# Tuning a minibinder against a pyridoxamine 5'-phosphate oxidase domain protein

The most distinctive residue of this site is an arginine on a target loop, with a second arginine and a glutamate nearby and several aromatic side chains further along the surface. The target is a pyridoxamine 5'-phosphate oxidase N-terminal domain-containing protein from Actinomycetes, and the binder is a 79-residue minibinder.

Target sequence: MPAELSEQVRKRLQEPNFWYVATVTPDGAPHVTPMWVGLEDGLIVFNTSVGRIKEENLRNDARVHLSHADADDPYDRVQIFGRAVRLVEGAEAERGMDRLARKYLGLSGYPWLVEGEQRVHVLVEPERVRRIVGVEPFRPGVIPS

Starting binder: MKKKFSEAEARRLLRKALNGAPDLFEDLDAEDAEEIKDKALEFAKSLPADSSEEDVIFALINKLFELEREVKERKAASQ

Structure prediction before any mutation:
Amino acid sequence: MPAELSEQVRKRLQEPNFWYVATVTPDGAPHVTPMWVGLEDGLIVFNTSVGRIKEENLRNDARVHLSHADADDPYDRVQIFGRAVRLVEGAEAERGMDRLARKYLGLSGYPWLVEGEQRVHVLVEPERVRRIVGVEPFRPGVIPS
Amino acid sequence: MKKKFSEAEARRLLRKALNGAPDLFEDLDAEDAEEIKDKALEFAKSLPADSSEEDVIFALINKLFELEREVKERKAASQ
Repeated sequence: MPAELSEQVRKRLQEPNFWYVATVTPDGAPHVTPMWVGLEDGLIVFNTSVGRIKEENLRNDARVHLSHADADDPYDRVQIFGRAVRLVEGAEAERGMDRLARKYLGLSGYPWLVEGEQRVHVLVEPERVRRIVGVEPFRPGVIPS
Repeated sequence: MKKKFSEAEARRLLRKALNGAPDLFEDLDAEDAEEIKDKALEFAKSLPADSSEEDVIFALINKLFELEREVKERKAASQ
């Protein structure tokens, strides 16, 4: 059963944060790199291309772990355990990369002039979510109640 | 007289372009990644400072993928 995403988690996915995205190699090892992510129709998305490690890993094992922590507070973090339910290619994958580029870079689209890059848009269904909040910093002159 | 991007501006623009290619370095050695970054930085510094930010970032992303292809071709030829 898909996990529900709280408003706080949805906001964090909608902001241009880099998320560490883990996949599993064919021999069972973890592979983790930062990625652009987004939220589309309740699914978490990221984009890769044919022949890259994540693309090959996901064709063998659909498990995905996504993690983001606040730059100043590692205990302000979200961990998402999910599965890749679709790997989209072609024009739809290119449009998915365009949406991510608009979000992260403020560009009108993504430059597809690199011949031979075949984009893959990965749609992830969240299955479990862990949200941990950090401690609010002390502010001088304000006494916490 | 047209100015070129300063070192700081070129680095900022390259950093933003690298953010646009997060899977680029997925399978590169650190040495190759540094080579690509150094060459892309020199490319960024060669551009007119009045170029639009979007055009520069597009050019840098394309350059980064071009440089990755060149490294991969060089490594394939040495086998």

Every structure and effect on binding here is a computed best guess, and none has been measured.

In the starting model, that arginine, target R52, forms salt bridges with binder D23 and E68. The binder loop carrying D23 also lays P22 against target M35 and W36, and E26 and D27 against target I53. Binder helix 3 runs along the target loop from L107 to E117. Each mutant is built on the best design so far, called the reference, and compared with it.

## E26→R + D27→P + E68→M

Mutant E26→R + D27→P + E68→M has far lower predicted affinity than the reference. In the binder loop, E26 had hydrogen bonded to the backbone of target I53 and K54 while D27 leaned on I53. On helix 3, E68 had paired with target R52. The mutant cannot be placed reliably, but stripping acids from beside a basic patch is a plausible cause.

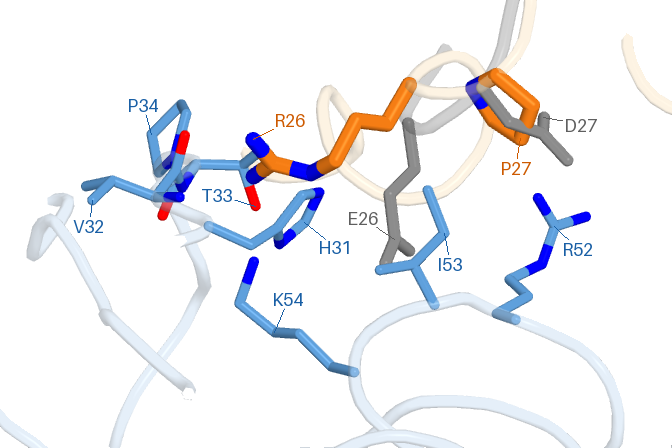
E26→R and D27→P are overlaid on the reference pose near target H31, I53 and K54, with old side chains gray, new ones orange and target residues blue. The close-ups each come from a single predicted structure, whose polar contacts are dashed; some don't hold up in repeat predictions, and the text doesn't count them.

## F58→R + N62→S + F65→Y

F58→R + N62→S + F65→Y is predicted to be neutral for binding, so the reference stays. All three sit on helix 3. R58 keeps the contact with target P111 and trades packing on target L107 for a hydrogen bond to S108. S62 settles against target L113, while Y65 leaves target V114 and hydrogen bonds to Y110. The polar gains may roughly repay the lost packing.

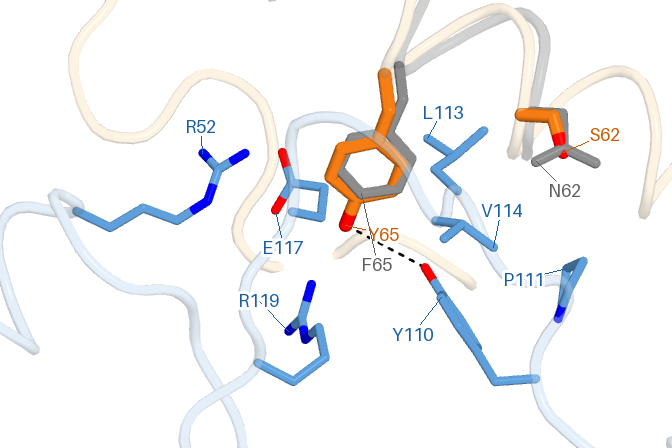
F65→Y and N62→S are shown with target Y110, L113, V114 and E117.

## A21→Y + I57→V + N62→G

The A21→Y + I57→V + N62→G mutant is expected to associate less readily than the reference. Binder loop residue A21 had no stable partner, and on helix 3, I57 only grazed target L105 and N62 target L113 and V114. With the new pose uncertain, these faint contacts do not explain the loss.

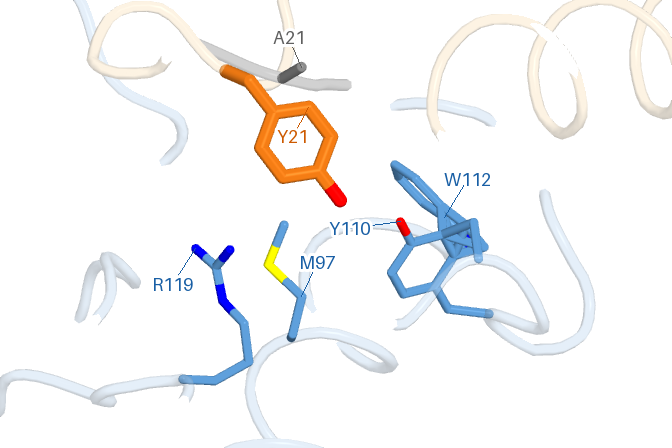
A21→Y is shown with target M97, Y110, W112 and R119.

## K16→F + E54→H + E68→Y

With K16→F + E54→H + E68→Y, modelled engagement with the target fades sharply, leaving no dependable pose. K16 on helix 1 had merely brushed target L105. The helix 3 glutamates did more, E54 hydrogen bonding to target S108 and E68 bridging to target R52. Tyrosine cannot replace that charge pair, which may be part of the cost.

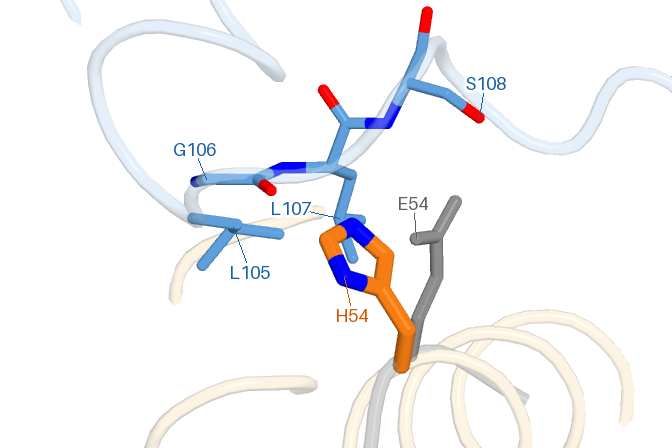
E54→H is overlaid on the reference pose beside target L105, L107 and S108.

## A21→R + E54→I + F65→W

Mutant A21→R + E54→I + F65→W has higher predicted affinity and becomes the reference. From the binder loop, R21 forms a salt bridge with target E117 where alanine had no partner, although it also approaches the positive target R52 and R119. On helix 3, position 54 leaves target L107 and S108 to pack on P111 and W112, with a backbone hydrogen bond to the latter. W65 covers target G116 as well as V114 and E117.

Elsewhere, binder N19 loses its hold on target F18 and W36. The new charge pair and nonpolar packing presumably outweigh that, though no single substitution can take the credit.

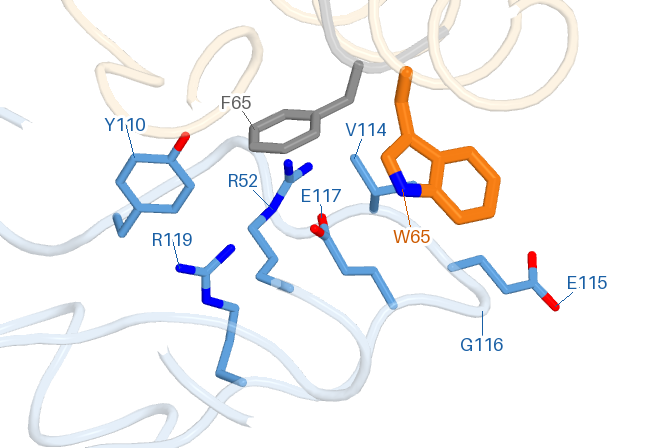
F65→W is shown with target V114, G116 and E117.

## R21→W + P22→I + D27→W + F58→I

R21→W + P22→I + D27→W + F58→I is computed to be strongly unfavorable for binding. In the reference loop, R21 pairs with target E117, D27 pairs with target R52, and P22 rests on target F18 and W36. F58 on helix 3 contacts target W112. No trustworthy complex emerges, perhaps because bulky hydrophobes remove the salt bridges while the loop also loses proline's rigidity.

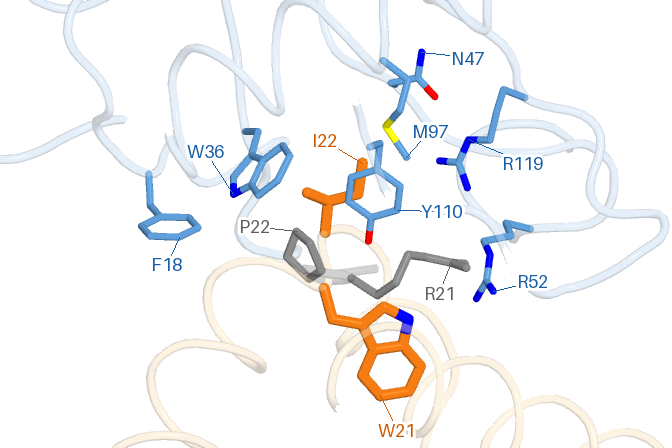
P22→I and R21→W are shown with target F18, W36, R52 and Y110.

## D23→Q + L24→Q + K72→E

The D23→Q + L24→Q + K72→E mutant is predicted to associate far less readily, and its placement is unresolved. Binder loop residue D23 had bridged target R52 and R119, while L24 hardly reached R52. On helix 3, K72→E should ease a repulsion with target R52, so the lost charge at position 23 is the likelier culprit. Glutamine can hydrogen bond but cannot form a salt bridge.

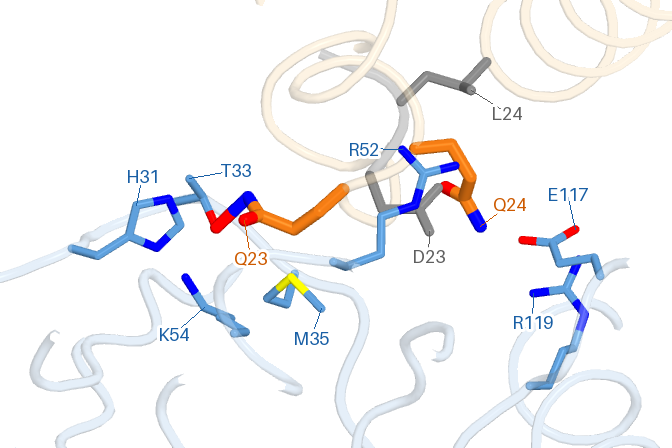
D23→Q and L24→Q are shown with target M35, R52 and R119.

## D27→K + I54→L + I61→E + E68→K

With D27→K + I54→L + I61→E + E68→K, predicted engagement drops steeply. Binder D27 and E68 had both paired with target R52, and I54 and I61 on helix 3 had packed against target W112. There is no reliable pose to inspect, but lysines facing an arginine and a carboxylate facing an indole both look costly.

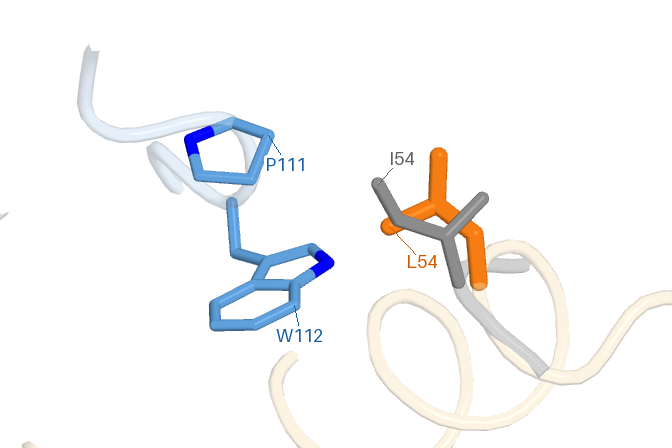
I54→L is overlaid on the reference pose next to target P111 and W112.

## G20→D + I57→T + I61→L

Mutant G20→D + I57→T + I61→L has much lower computed affinity and no settled position on the target. G20 on helix 1 had made a backbone hydrogen bond to target Y110, an approach that may leave little room for a side chain. I57 and I61 on helix 3 had lain against target W112, where a polar threonine or a differently branched leucine could fit less well.

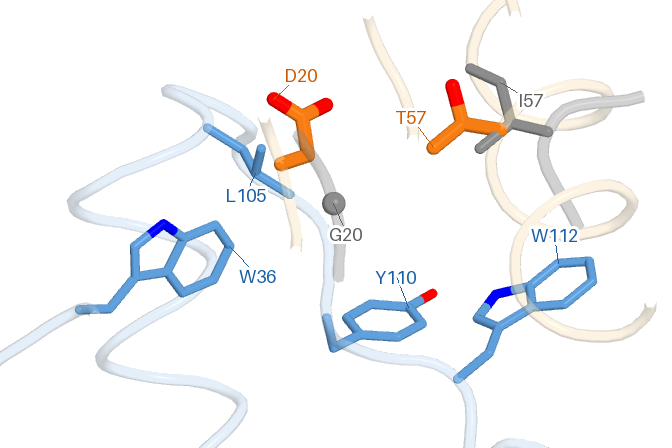
G20→D and I57→T are shown with target W36, L105, Y110 and W112.

## E26→S + I54→L + F58→G

E26→S + I54→L + F58→G is predicted to be unfavorable for binding. In the loop, S26 still touches target T33 but swaps the hydrogen bond there for a backbone one to target H31. On helix 3, L54 holds target W112 but loses P111, and G58 gives up nearly all of phenylalanine's contact with W112. Binder D23 also loses its salt bridge to target R119, so the cost may be spread over several sites.

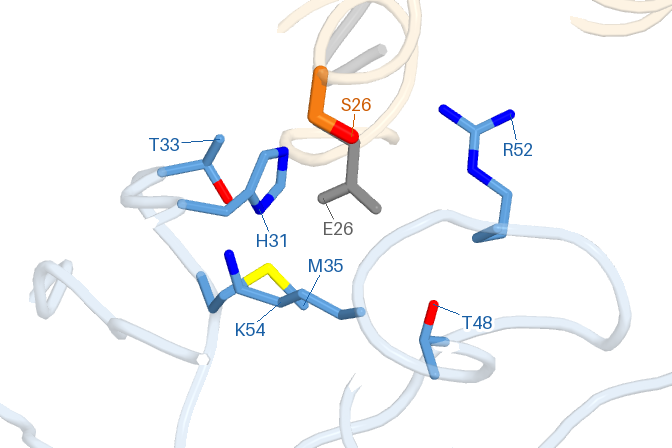
E26→S is shown with target H31, T33 and K54.

## R21→Y + P22→W + F58→V

The R21→Y + P22→W + F58→V mutant is expected to associate much less readily, with no credible pose. Tyrosine cannot keep R21's salt bridge to target E117, and tryptophan may be too large for P22's spot on target F18 and W36. On helix 3, valine offers target W112 less surface than F58 did.

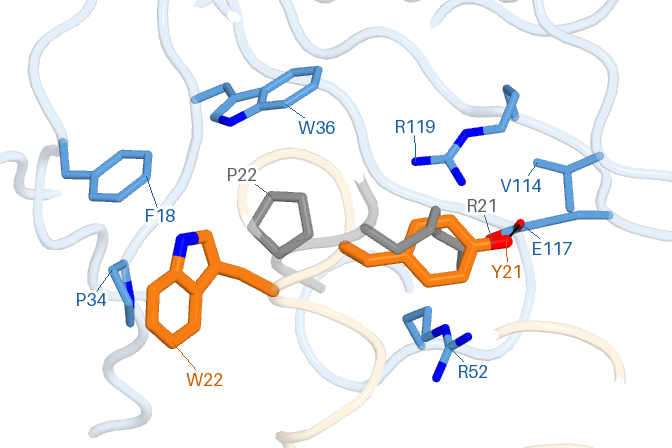
R21→Y and P22→W are shown with target F18, W36 and E117.

## D23→Q + D27→W + W65→H

With D23→Q + D27→W + W65→H, modelled engagement weakens greatly. Both loop aspartates had paired with target R52, D23 also with R119, and W65 on helix 3 had covered target V114, G116 and E117. The new arrangement is uncertain, but the result fits a need for negative charge near the target arginines.

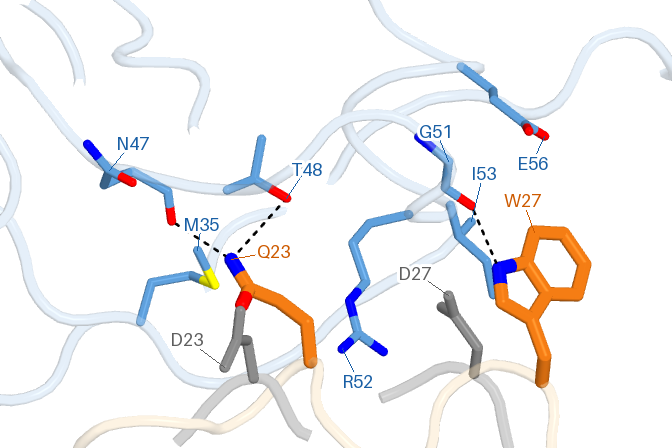
D23→Q and D27→W are shown with target T48, R52 and I53.

## N19→Y + D23→E + L60→I + N62→T

Mutant N19→Y + D23→E + L60→I + N62→T has higher predicted affinity and is carried forward as the reference. On helix 1, N19 had only skimmed target W36 and L105. Y19 packs against target F18, W36, Y104 and L105 and makes a backbone hydrogen bond to W36. In the loop, E23 preserves the salt bridges to target R52 and R119 but drops the backbone hydrogen bond to R52.

On helix 3, position 60 stays out of contact and position 62 still just grazes target V114. Binder R21 gains hydrogen bonds to target Y110 and the W112 backbone. A ring filling a hydrophobic patch is an attractive explanation, though Y19 is not tested alone.

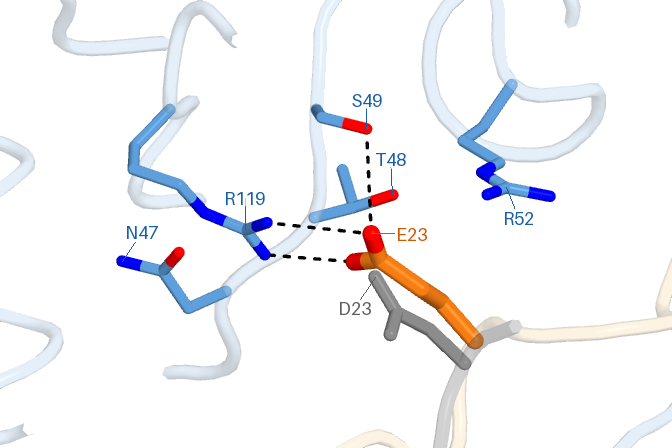
D23→E is shown with target T48, S49, R52 and R119.

## R21→A + A30→E + F58→G

R21→A + A30→E + F58→G is computed to be highly unfavorable for binding. Alanine in the loop forfeits R21's salt bridge to target E117 and its hydrogen bonds to target Y110 and W112. G58 on helix 3 loses the packing on target W112 and L113, while position 30 on helix 2 has no lasting contact either way. Binder D27 also loses its salt bridge to target R52. Weakening both polar and nonpolar holds on the same target loop may explain the size of the drop.

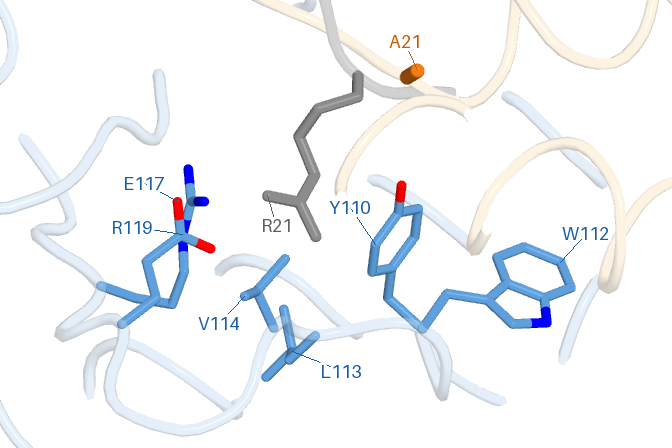
R21→A is shown with target Y110, W112, E117 and R119.

## Y19→N + E23→D + W65→F

The Y19→N + E23→D + W65→F mutant, which restores three starting residues, is predicted to associate far less readily. N19 on helix 1 leaves the hydrophobic patch, retaining only a faint touch on target W36. D23 in the loop reaches target R119 but no longer R52. F65 on helix 3 still packs against target V114 and E117, so suspicion falls mainly on the other two substitutions.

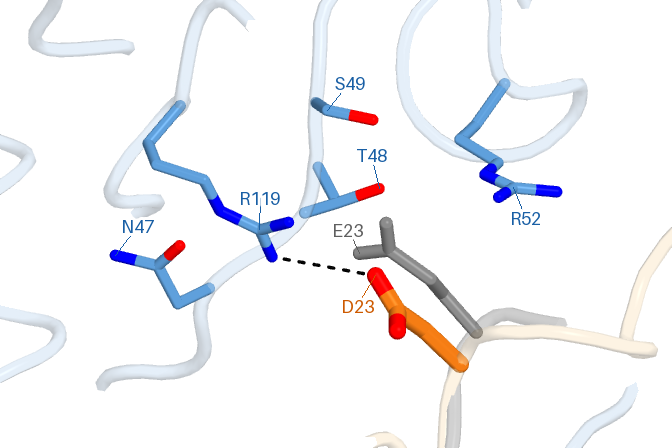
E23→D is shown with target N47, T48, R52 and R119.

## F25→L + D29→E + P48→D

With F25→L + D29→E + P48→D, predicted engagement intensifies, and this mutant becomes the reference. All three lie in binder loops. Position 25 only brushes target R52 before and after, and the others have no stable target contact, so direct contacts do not explain the gain.

The effect could be indirect. Binder E23 gains a hydrogen bond to target T48 and a backbone one to R52, though it also nears the like-charged target E117. Binder E26 lets go of target H31 and R52.

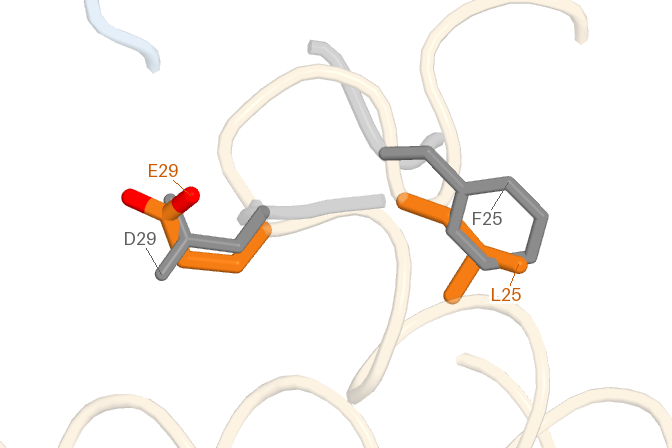
F25→L and D29→E are shown with no target residue near enough to draw.

## E23→D + A30→E + F58→G

Mutant E23→D + A30→E + F58→G has predicted affinity similar to the reference and is not kept. In the loop, the shorter D23 loses hydrogen bonds to target T48 and S49 but retains the salt bridges to R52 and R119. E30 on helix 2 stays out of contact, and G58 on helix 3 sheds packing on target W112, L113 and V114.

The ring at position 58 thus seems dispensable here. That points to R21→A as the main cost in the earlier mutant sharing A30→E + F58→G, although the backgrounds differ.

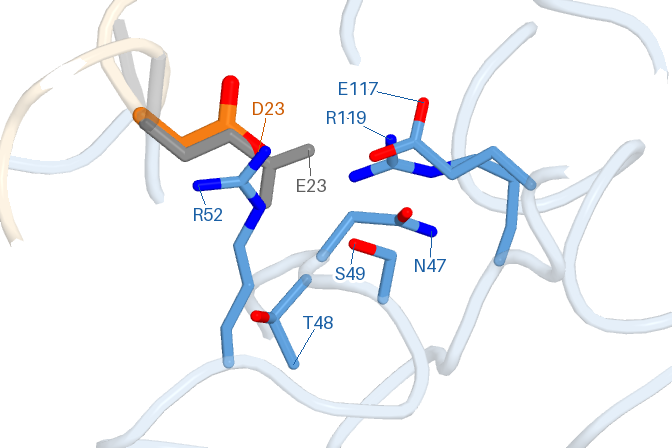
E23→D is shown with target T48, S49, R52, E117 and R119.

## The best design and what the target wants

The best design combines A21→R + E54→I + F65→W, N19→Y + D23→E + L60→I + N62→T and F25→L + D29→E + P48→D. It is predicted to bind far better than the start, with a confidently modelled interface.

Final binder: MKKKFSEAEARRLLRKALYGRPELLEDLEAEDAEEIKDKALEFAKSLDADSSEIDVIFAIITKLWELEREVKERKAASQ

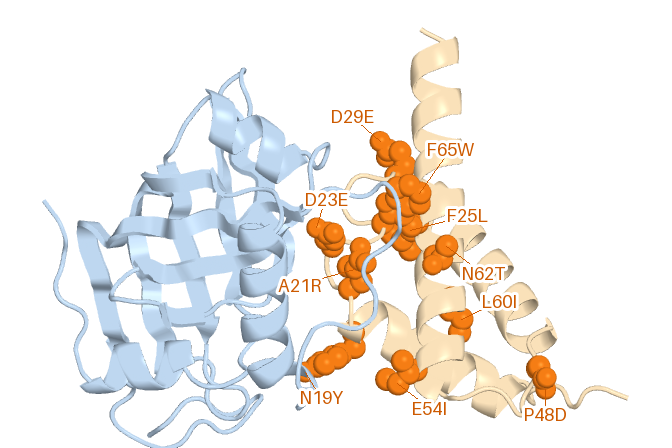
The whole final complex is shown with the target pale blue, the binder pale orange and side chains that differ from the start as orange spheres.

The predictions favor an acid at binder position 23 that reaches both target R52 and R119. Glutamate adds hydrogen bonds, but aspartate can serve. They also favor keeping binder E26, D27 and E68 acidic around target R52 and K54, and an arginine at position 21 to engage target E117, Y110 and the W112 backbone.

For packing, they favor tyrosine at binder position 19 against target F18 and L105, followed by a compact G20 and by P22 on target F18 and W36. Helix 3 does best with isoleucines at 54, 57 and 61 around target W112, and an aromatic residue at 65 over target V114 and E117. Position 58 appears more forgiving.

The models argue against neutralizing or reversing the acids near target R52, crowding positions 20 to 22 with bulky hydrophobes, and making positions 57 or 61 polar. Because every mutant combines substitutions, each of these preferences is an inference from the overall pattern.